Reviewing a minibinder against a Bacillaceae DUF309 protein

The binder covers a mostly helical surface of a DUF309 domain-containing protein from Bacillaceae, where aromatic and aliphatic side chains lie among arginines, lysines and histidines. The starting design is a 65-residue minibinder that meets this surface chiefly through its second helix.

Target sequence: MYPKAYIDYLVHFHGDRDYFECHELLEEQWKRDGRPNGWLVLIQIAVAFYHYRRGNMSGALRLIRRAQALLEEARGMIRQLGLDDQALETLLGDTAARIVRGEPYRSVELPIRDRSLYEQCLAACAKQQLAWGQPSDLGNVDVVNKHQRRDRSGILAERERKKRAKAEGK

Starting binder: NPFLEELAPYFPFIDDEDELFNYFEFYIDDYFRPRGLNSLENLEEVDEEYEELYREFRELWRRRR

Backbone model:
Amino acid sequence: MYPKAYIDYLVHFHGDRDYFECHELLEEQWKRDGRPNGWLVLIQIAVAFYHYRRGNMSGALRLIRRAQALLEEARGMIRQLGLDDQALETLLGDTAARIVRGEPYRSVELPIRDRSLYEQCLAACAKQQLAWGQPSDLGNVDVVNKHQRRDRSGILAERERKKRAKAEGK
Amino acid sequence: NPFLEELAPYFPFIDDEDELFNYFEFYIDDYFRPRGLNSLENLEEVDEEYEELYREFRELWRRRR
Repeated sequence: MYPKAYIDYLVHFHGDRDYFECHELLEEQWKRDGRPNGWLVLIQIAVAFYHYRRGNMSGALRLIRRAQALLEEARGMIRQLGLDDQALETLLGDTAARIVRGEPYRSVELPIRDRSLYEQCLAACAKQQLAWGQPSDLGNVDVVNKHQRRDRSGILAERERKKRAKAEGK
Repeated sequence: NPFLEELAPYFPFIDDEDELFNYFEFYIDDYFRPRGLNSLENLEEVDEEYEELYREFRELWRRRR
């Protein structure tokens, strides 16, 4: 049984390419599970592609190289998560090479080995009215620049809620 | 540094350095991109400034956590 946060990570990674949401979902799971490197690998991959899509080549490369190093310590967990760890290693190496050559962002698919995981992801994608495997919509500024909108909105909302609670409770 | 101060309100939600690094990486591009420093052609200059900024950021987080 795969965690819901992991299914939702895969849905956003392959559906609407909301890499920022991918990172938020798995950071909560990562902390809950005691910060295992298997979740951290996947978090770093999402952040790397977020930056690659935005044209931040140095940041993307830094994050891909960090994910490569983490994968070496996390292969067992990556396999338990229904992924092909060798194919993932190849994907990261190919991505690093593309970045070094200055090649533009392209959407990729993570190498799901477990058919049951894949079928659960397709079902979850359909439920969210997302199409699996679509390339990123580079014109969707809400997704491409999400760190600028989502983090500030959440912080401001939480601060406002705390202000109201103090005023009403004394 | 005004850029680093704009990020400080999120510090109470950051529990360790791996999380801190991820948070920094999301926003550091906003610092370099307006200056045209987000490409590999500027890598050596960017890496030096990046390391200095991250060091300052980590110290700020440690003091205010």

All structures and effects on binding described here are computed, not measured. Each step makes substitutions in the template, meaning the best design so far, and is judged against it.

Step 1. With P to E at position 9, Y to D at 27 and Y to Q at 50, binding is presumably reduced. The variant has no reliable placement on the target. In the template, binder P9 grazes target I155 and R159, binder Y27 rests on target H147 and hydrogen-bonds to its backbone, and binder Y50 lies against target R62. Trading rings for polar groups may cost packing, but the substitutions cannot be judged separately.

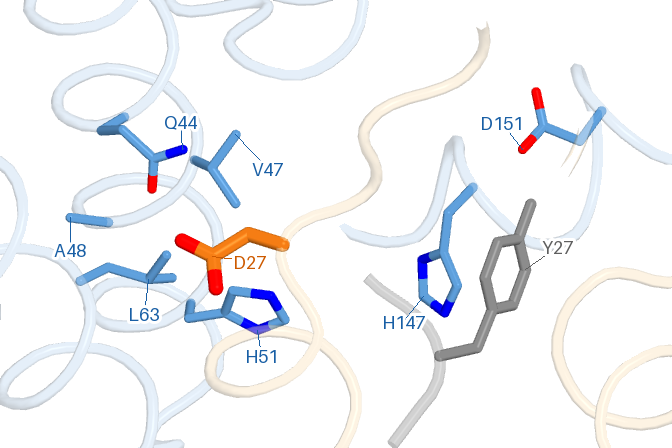
Y to D at binder position 27 near target H147 and D151, with the old side chain gray, the new one orange and target residues blue. Here and below, any dashes link polar atoms that lie close in one sampled model; a bond that most other predictions lack is treated as absent in the text.

Step 2. Changing F to W at position 26, D to Q at 29 and Y to R at 50 weakens predicted binding. The model cannot dock this variant with confidence. In the template, binder F26 sits in a pocket of target F20, H23, V47, Y50 and H147, which tryptophan may overfill. Glutamine cannot keep binder D29's salt bridge to target R54, and the new arginine would bring a like charge toward target R62.

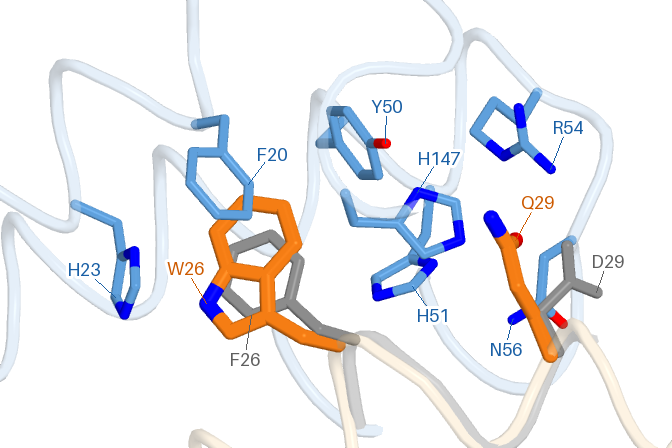
F to W at binder position 26 and D to Q at 29, with target F20, H23, Y50 and R54.

Step 3. Versus the template, a variant with D to N at position 18, E to K at 25, D to W at 30 and L to Y at 43 is expected to bind worse. Its placement is uncertain. Binder E25 and D30 had formed salt bridges with target R62 and R54 respectively, so reversing one charge and removing the other plausibly suits this basic patch poorly. Binder D18 had rested on target W30, while binder L43 only brushed target S58.

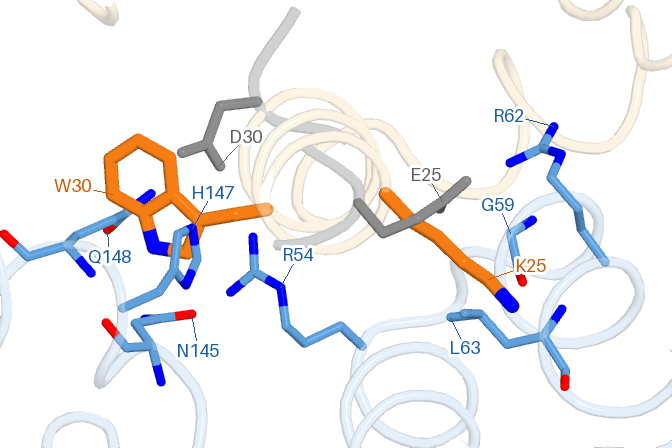
D to W at binder position 30 and E to K at 25, with target R54, R62 and H147.

Step 4. P to M at position 9, D to N at 16, F to Q at 26 and Y to H at 50 together yield a looser predicted binder. No dependable pose emerges. Glutamine would put a polar amide in the largely hydrophobic pocket that held binder F26, and asparagine lacks the charge that paired binder D16 with target R35. Neither can be singled out, and the starting design remains the template.

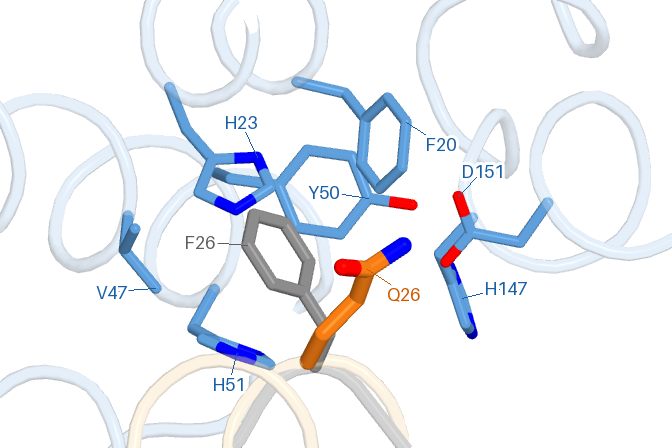
F to Q at binder position 26, with target F20, H23, V47 and Y50.

Step 5. With L to A at position 40, binding is presumably enhanced. In its loop, binder L40 pressed against target M57, S58, I99 and V100, whereas alanine only skims that patch. Binder L43, in the third helix, now packs against target M57 and L61, and binder E19 gains a salt bridge to target R35. The smaller side chain may let the neighboring helix settle closer. This variant becomes the template.

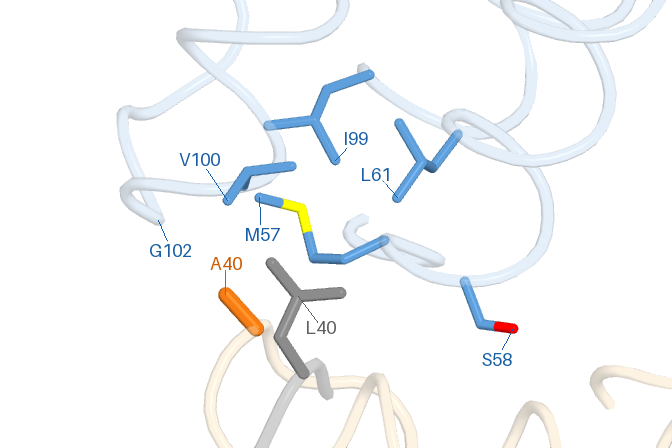
L to A at binder position 40, with target M57, S58, I99 and V100.

Step 6. Changing D to S at position 18, F to N at 21 and F to T at 26 does essentially nothing to predicted binding. The pose shifts, however. Binder D18 had paired with target R66 and binder F21 had packed against target L63 and R66, but neither replacement makes a lasting contact. Binder T26 lies against target W30, outside the pocket. Since this is a different arrangement, it says little about what the original one needs. The template stays.

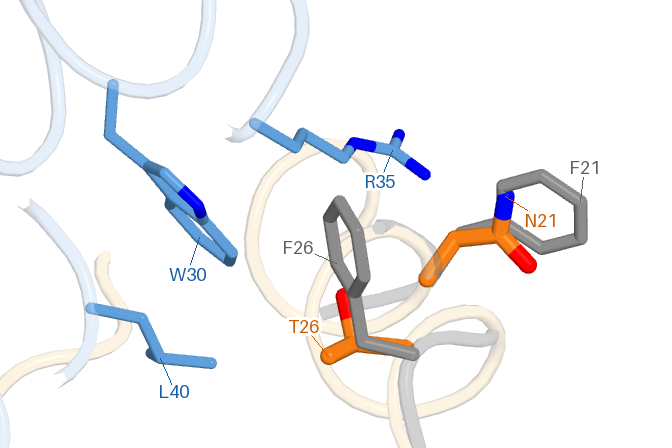
F to T at binder position 26 and F to N at 21, with target W30, R35 and L40.

Step 7. Versus the template, E to D at position 19, R to K at 33 and Y to F at 50 give worse modelled binding. The shorter binder D19 keeps the salt bridge to target K31 but loses the one to target R35. Binder K33 drops arginine's hydrogen bond to the backbone of target R54 while staying near its positive charge, and binder N38 loses its bond to the backbone of target G55. Binder F50 packs on target R62 as tyrosine did. The lost polar contacts may together explain the decline.

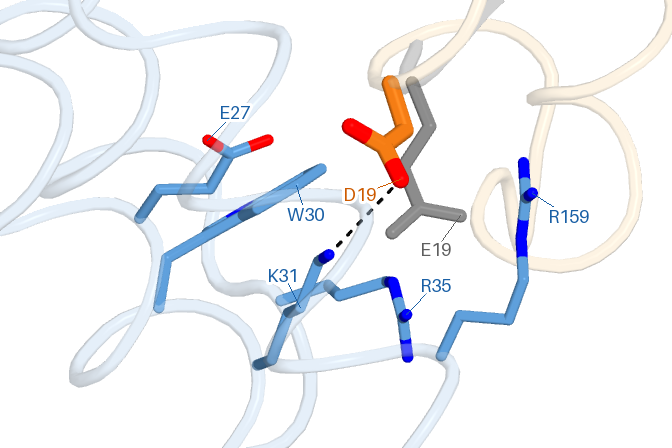
E to D at binder position 19, with target E27, K31 and R35.

Step 8. I to Y at position 28, R to S at 33, N to V at 38 and Y to Q at 50 yield a far looser predicted binder. The model finds no convincing placement. Binder R33 and N38 had hydrogen-bonded to the target backbone at R54, G55 and M57. Serine is probably too short to stand in, and branched valine may distort the binder's loop. Beside target R62, position 28 gains bulk and position 50 loses its ring, so several causes are possible.

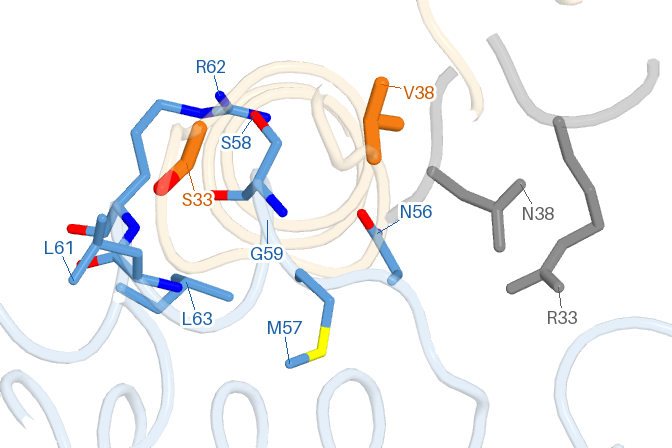
N to V at binder position 38 and R to S at 33, with target N56, M57 and S58.

Step 9. With P to L at position 9, D to P at 16, F to D at 26 and S to T at 39, binding is presumably much reduced. The variant cannot be placed reliably. Aspartate in the pocket that held binder F26 would bury a charge, and proline at 16 would remove the salt bridge to target R35 and constrain the loop. Binder P9 and S39 had little or no contact to lose.

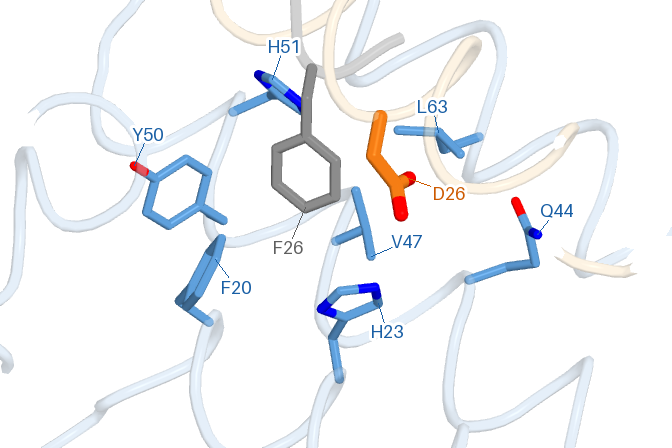
F to D at binder position 26, with target F20, H23, V47 and Y50.

Step 10. Changing F to Y at position 21, N to H at 22, F to I at 26 and R to Q at 33 leaves predicted binding about the same. Binder I26 still touches target F20, H23 and H147, but no longer V47 or Y50. Binder H22 gives up a hydrogen bond to target Q44 for one to target E27, and packs against target H23 and W30. Binder Y21 trades packing for a hydrogen bond to target R66, while binder Q33 keeps the bond to target R54's backbone without the charge repulsion. Gains and losses seem to cancel, and the template is kept.

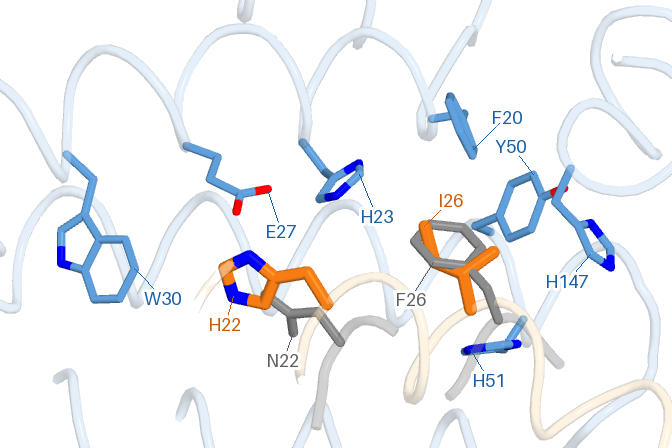
F to I at binder position 26 and N to H at 22, with target F20, H23, E27 and W30.

Step 11. Versus the template, E to R at position 19 is predicted to bind about equally well. Binder E19 paired with target K31 and R35 but sat near the like charge of target E27. Arginine pairs with target E27 and leans on target W30, but sits near target K31. This mixed patch apparently offers either charge both a partner and a penalty. The substitution is not kept at this step.

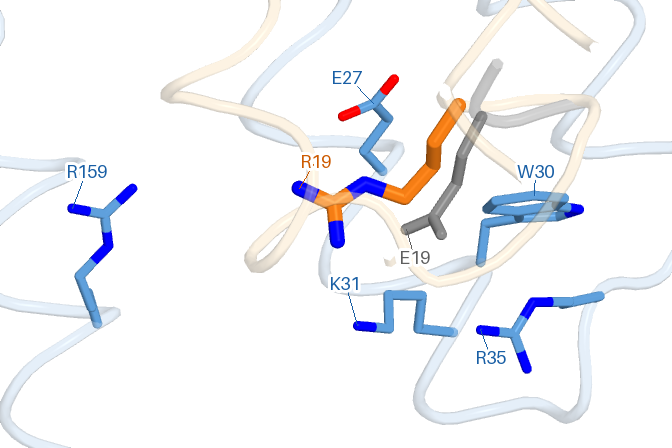
E to R at binder position 19, with target E27, W30, K31 and R35.

Step 12. E to Q at position 25, R to K at 33 and D to E at 47 yield a binder modelled as equivalent to the template. Binder Q25 replaces the salt bridge to target R62 with a hydrogen bond and still packs against target L63. Binder E47 preserves its own salt bridge to target R62, which may make the neutral amide tolerable. Binder K33 again loses the bond to target R54's backbone, while binder D29 gains one to target N56. None of these is carried forward.

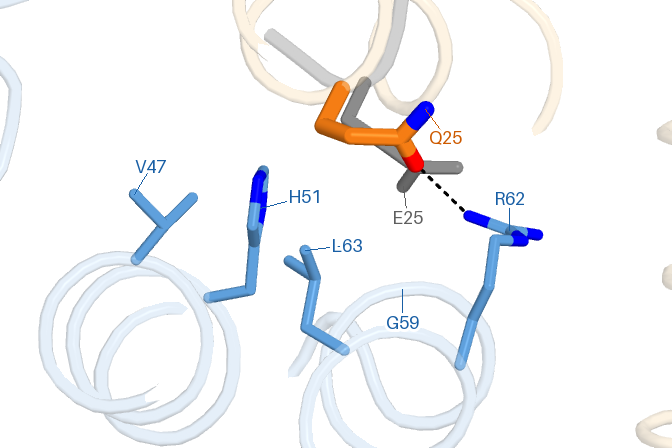
E to Q at binder position 25, with target H51, R62 and L63.

Step 13. With D to E at position 15, binding is presumably maintained. Binder D15 scarcely reached target R35, and the longer glutamate forms a salt bridge with it. A charge pair on a loop may gain little over contact with water. The template is unchanged.

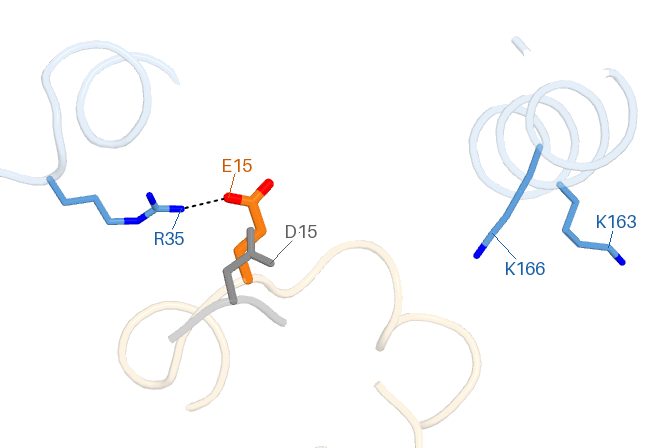
D to E at binder position 15, with target R35, K163 and K166.

Step 14. Changing Y to R at position 10, D to N at 16 and Y to F at 50 greatly improves predicted binding. In the first helix, binder R10 keeps tyrosine's packing against target I155 and adds a salt bridge to target D151. Binder N16 gives up the salt bridge to target R35 but packs against both it and target W30, and binder F50 stays on target R62. Binder D15 gains a pairing with target K31, while binder E19 loses its pairing with target R35. The new arginine is a plausible contributor, though it is never tested alone. All three substitutions enter the template.

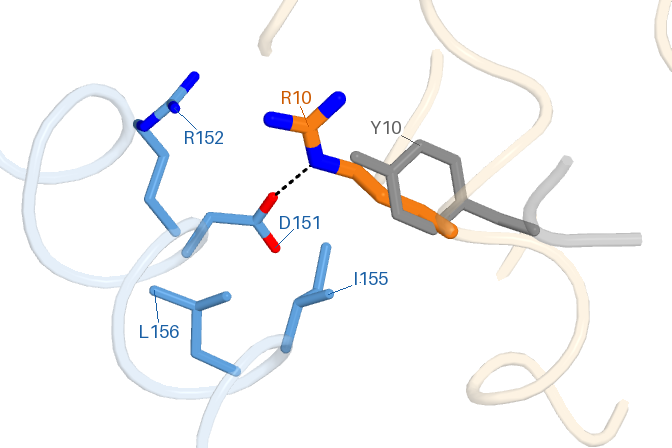
Y to R at binder position 10, with target D151, R152 and I155.

Step 15. Versus the template, N to F at position 16, F to Y at 26, R to K at 33 and A to M at 40 give far worse predicted binding. The pose is unresolved. Tyrosine would add a hydroxyl to the pocket around binder F26, and methionine would restore bulk near target M57, where trimming helped. Phenylalanine at 16 could also crowd target W30 and R35. The blame cannot be divided.

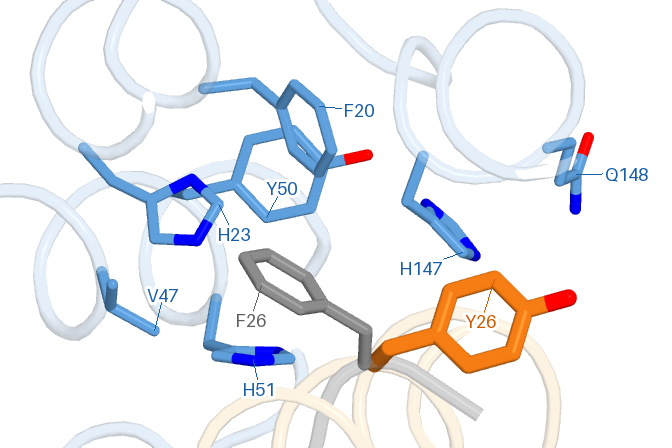
F to Y at binder position 26, with target F20, H23, V47 and Y50.

Step 16. R to F at position 10, E to R at 19, Y to N at 27 and N to L at 38 yield a tighter predicted binder. Binder F10 gives up the salt bridge to target D151 and packs against target I155 and L156, so that bridge is evidently dispensable here. Binder L38 loses the hydrogen bond to target G55, but lies against target N56 and keeps its backbone bond to target M57. Binder R19 pairs with target E27, a swap that was neutral alone in step 11. Binder N27 loses tyrosine's contacts with target H147 and D151. New nonpolar packing may outweigh these losses, though the contacts do not settle it. This variant becomes the template.

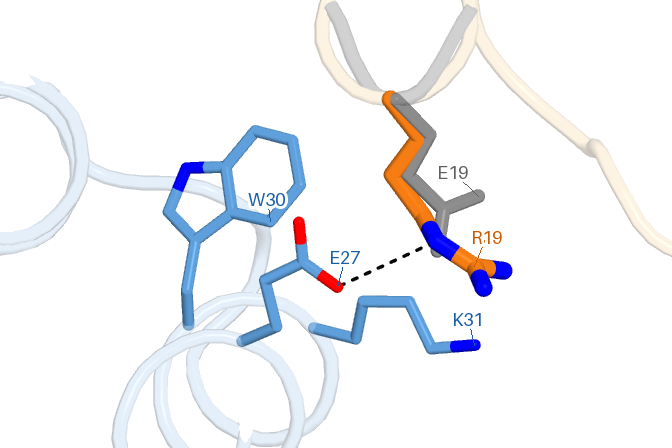
E to R at binder position 19, with target E27, W30 and K31.

Step 17. With E to F at position 25, D to E at 29 and R to N at 33, binding is presumably much reduced. No trustworthy pose is found. Phenylalanine cannot supply binder E25's polar contact with target R62. The longer glutamate may misalign the contacts binder D29 made with target R54 and N56, and asparagine may fall short of the backbone that binder R33 reached.

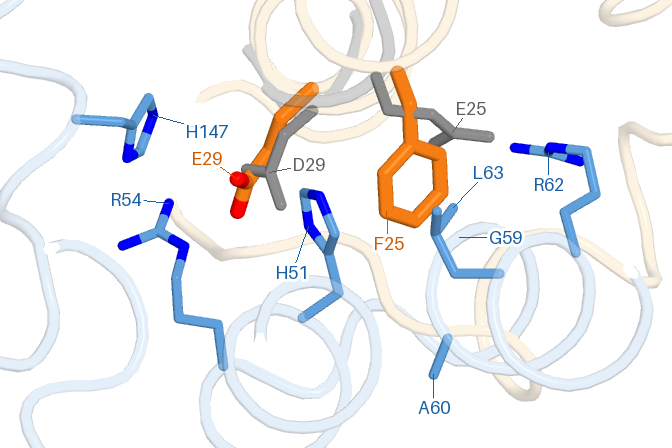
E to F at binder position 25 and D to E at 29, with target H51, R54 and R62.

The best design is the one from step 16, which has a confidently modelled interface and is predicted to bind far better than the start. It carries binder F10, N16, R19, N27, L38, A40 and F50.

Final binder: NPFLEELAPFFPFIDNEDRLFNYFEFNIDDYFRPRGLLSAENLEEVDEEFEELYREFRELWRRRR

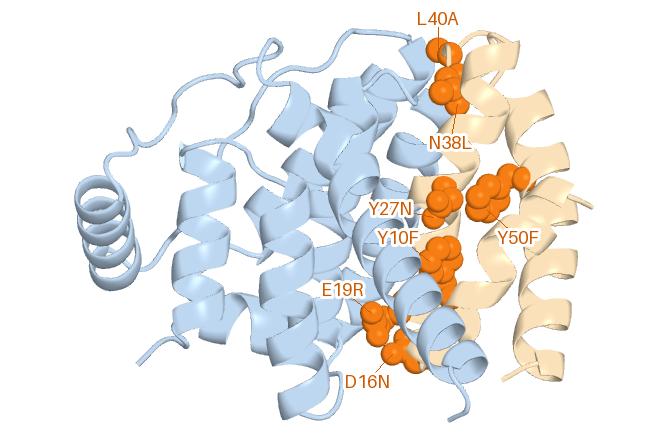
The final complex, with the target pale blue, the binder pale orange and side chains that differ from the start as orange spheres.

The predictions favor a second helix that seats a hydrophobic side chain at binder position 26 in the pocket of target F20, H23, V47, Y50 and H147. Phenylalanine is the one retained, and isoleucine is tolerated alongside other changes. Around it, they favor binder D29 facing target R54, binder D30 near target Q148 and R152, an acid or amide at 25 and an acid at 47 facing target R62, and arginine or glutamine at 33 reaching the backbone of target R54. Aromatic rings at binder positions 21 and 50 cover target L63, R66 and R62.

Toward the edges, the predictions favor a small residue at binder position 40, the only improvement isolated by a single substitution. The best design also has F10 on target I155 and L156, N16 on target W30 and R35, and L38 beside target N56, while position 19 accepts either charge. The choices to avoid are bulk at 40, W, Y, Q or D at 26, and K or F at 25, although the evidence at 25 and 26 comes entirely from variants with several substitutions.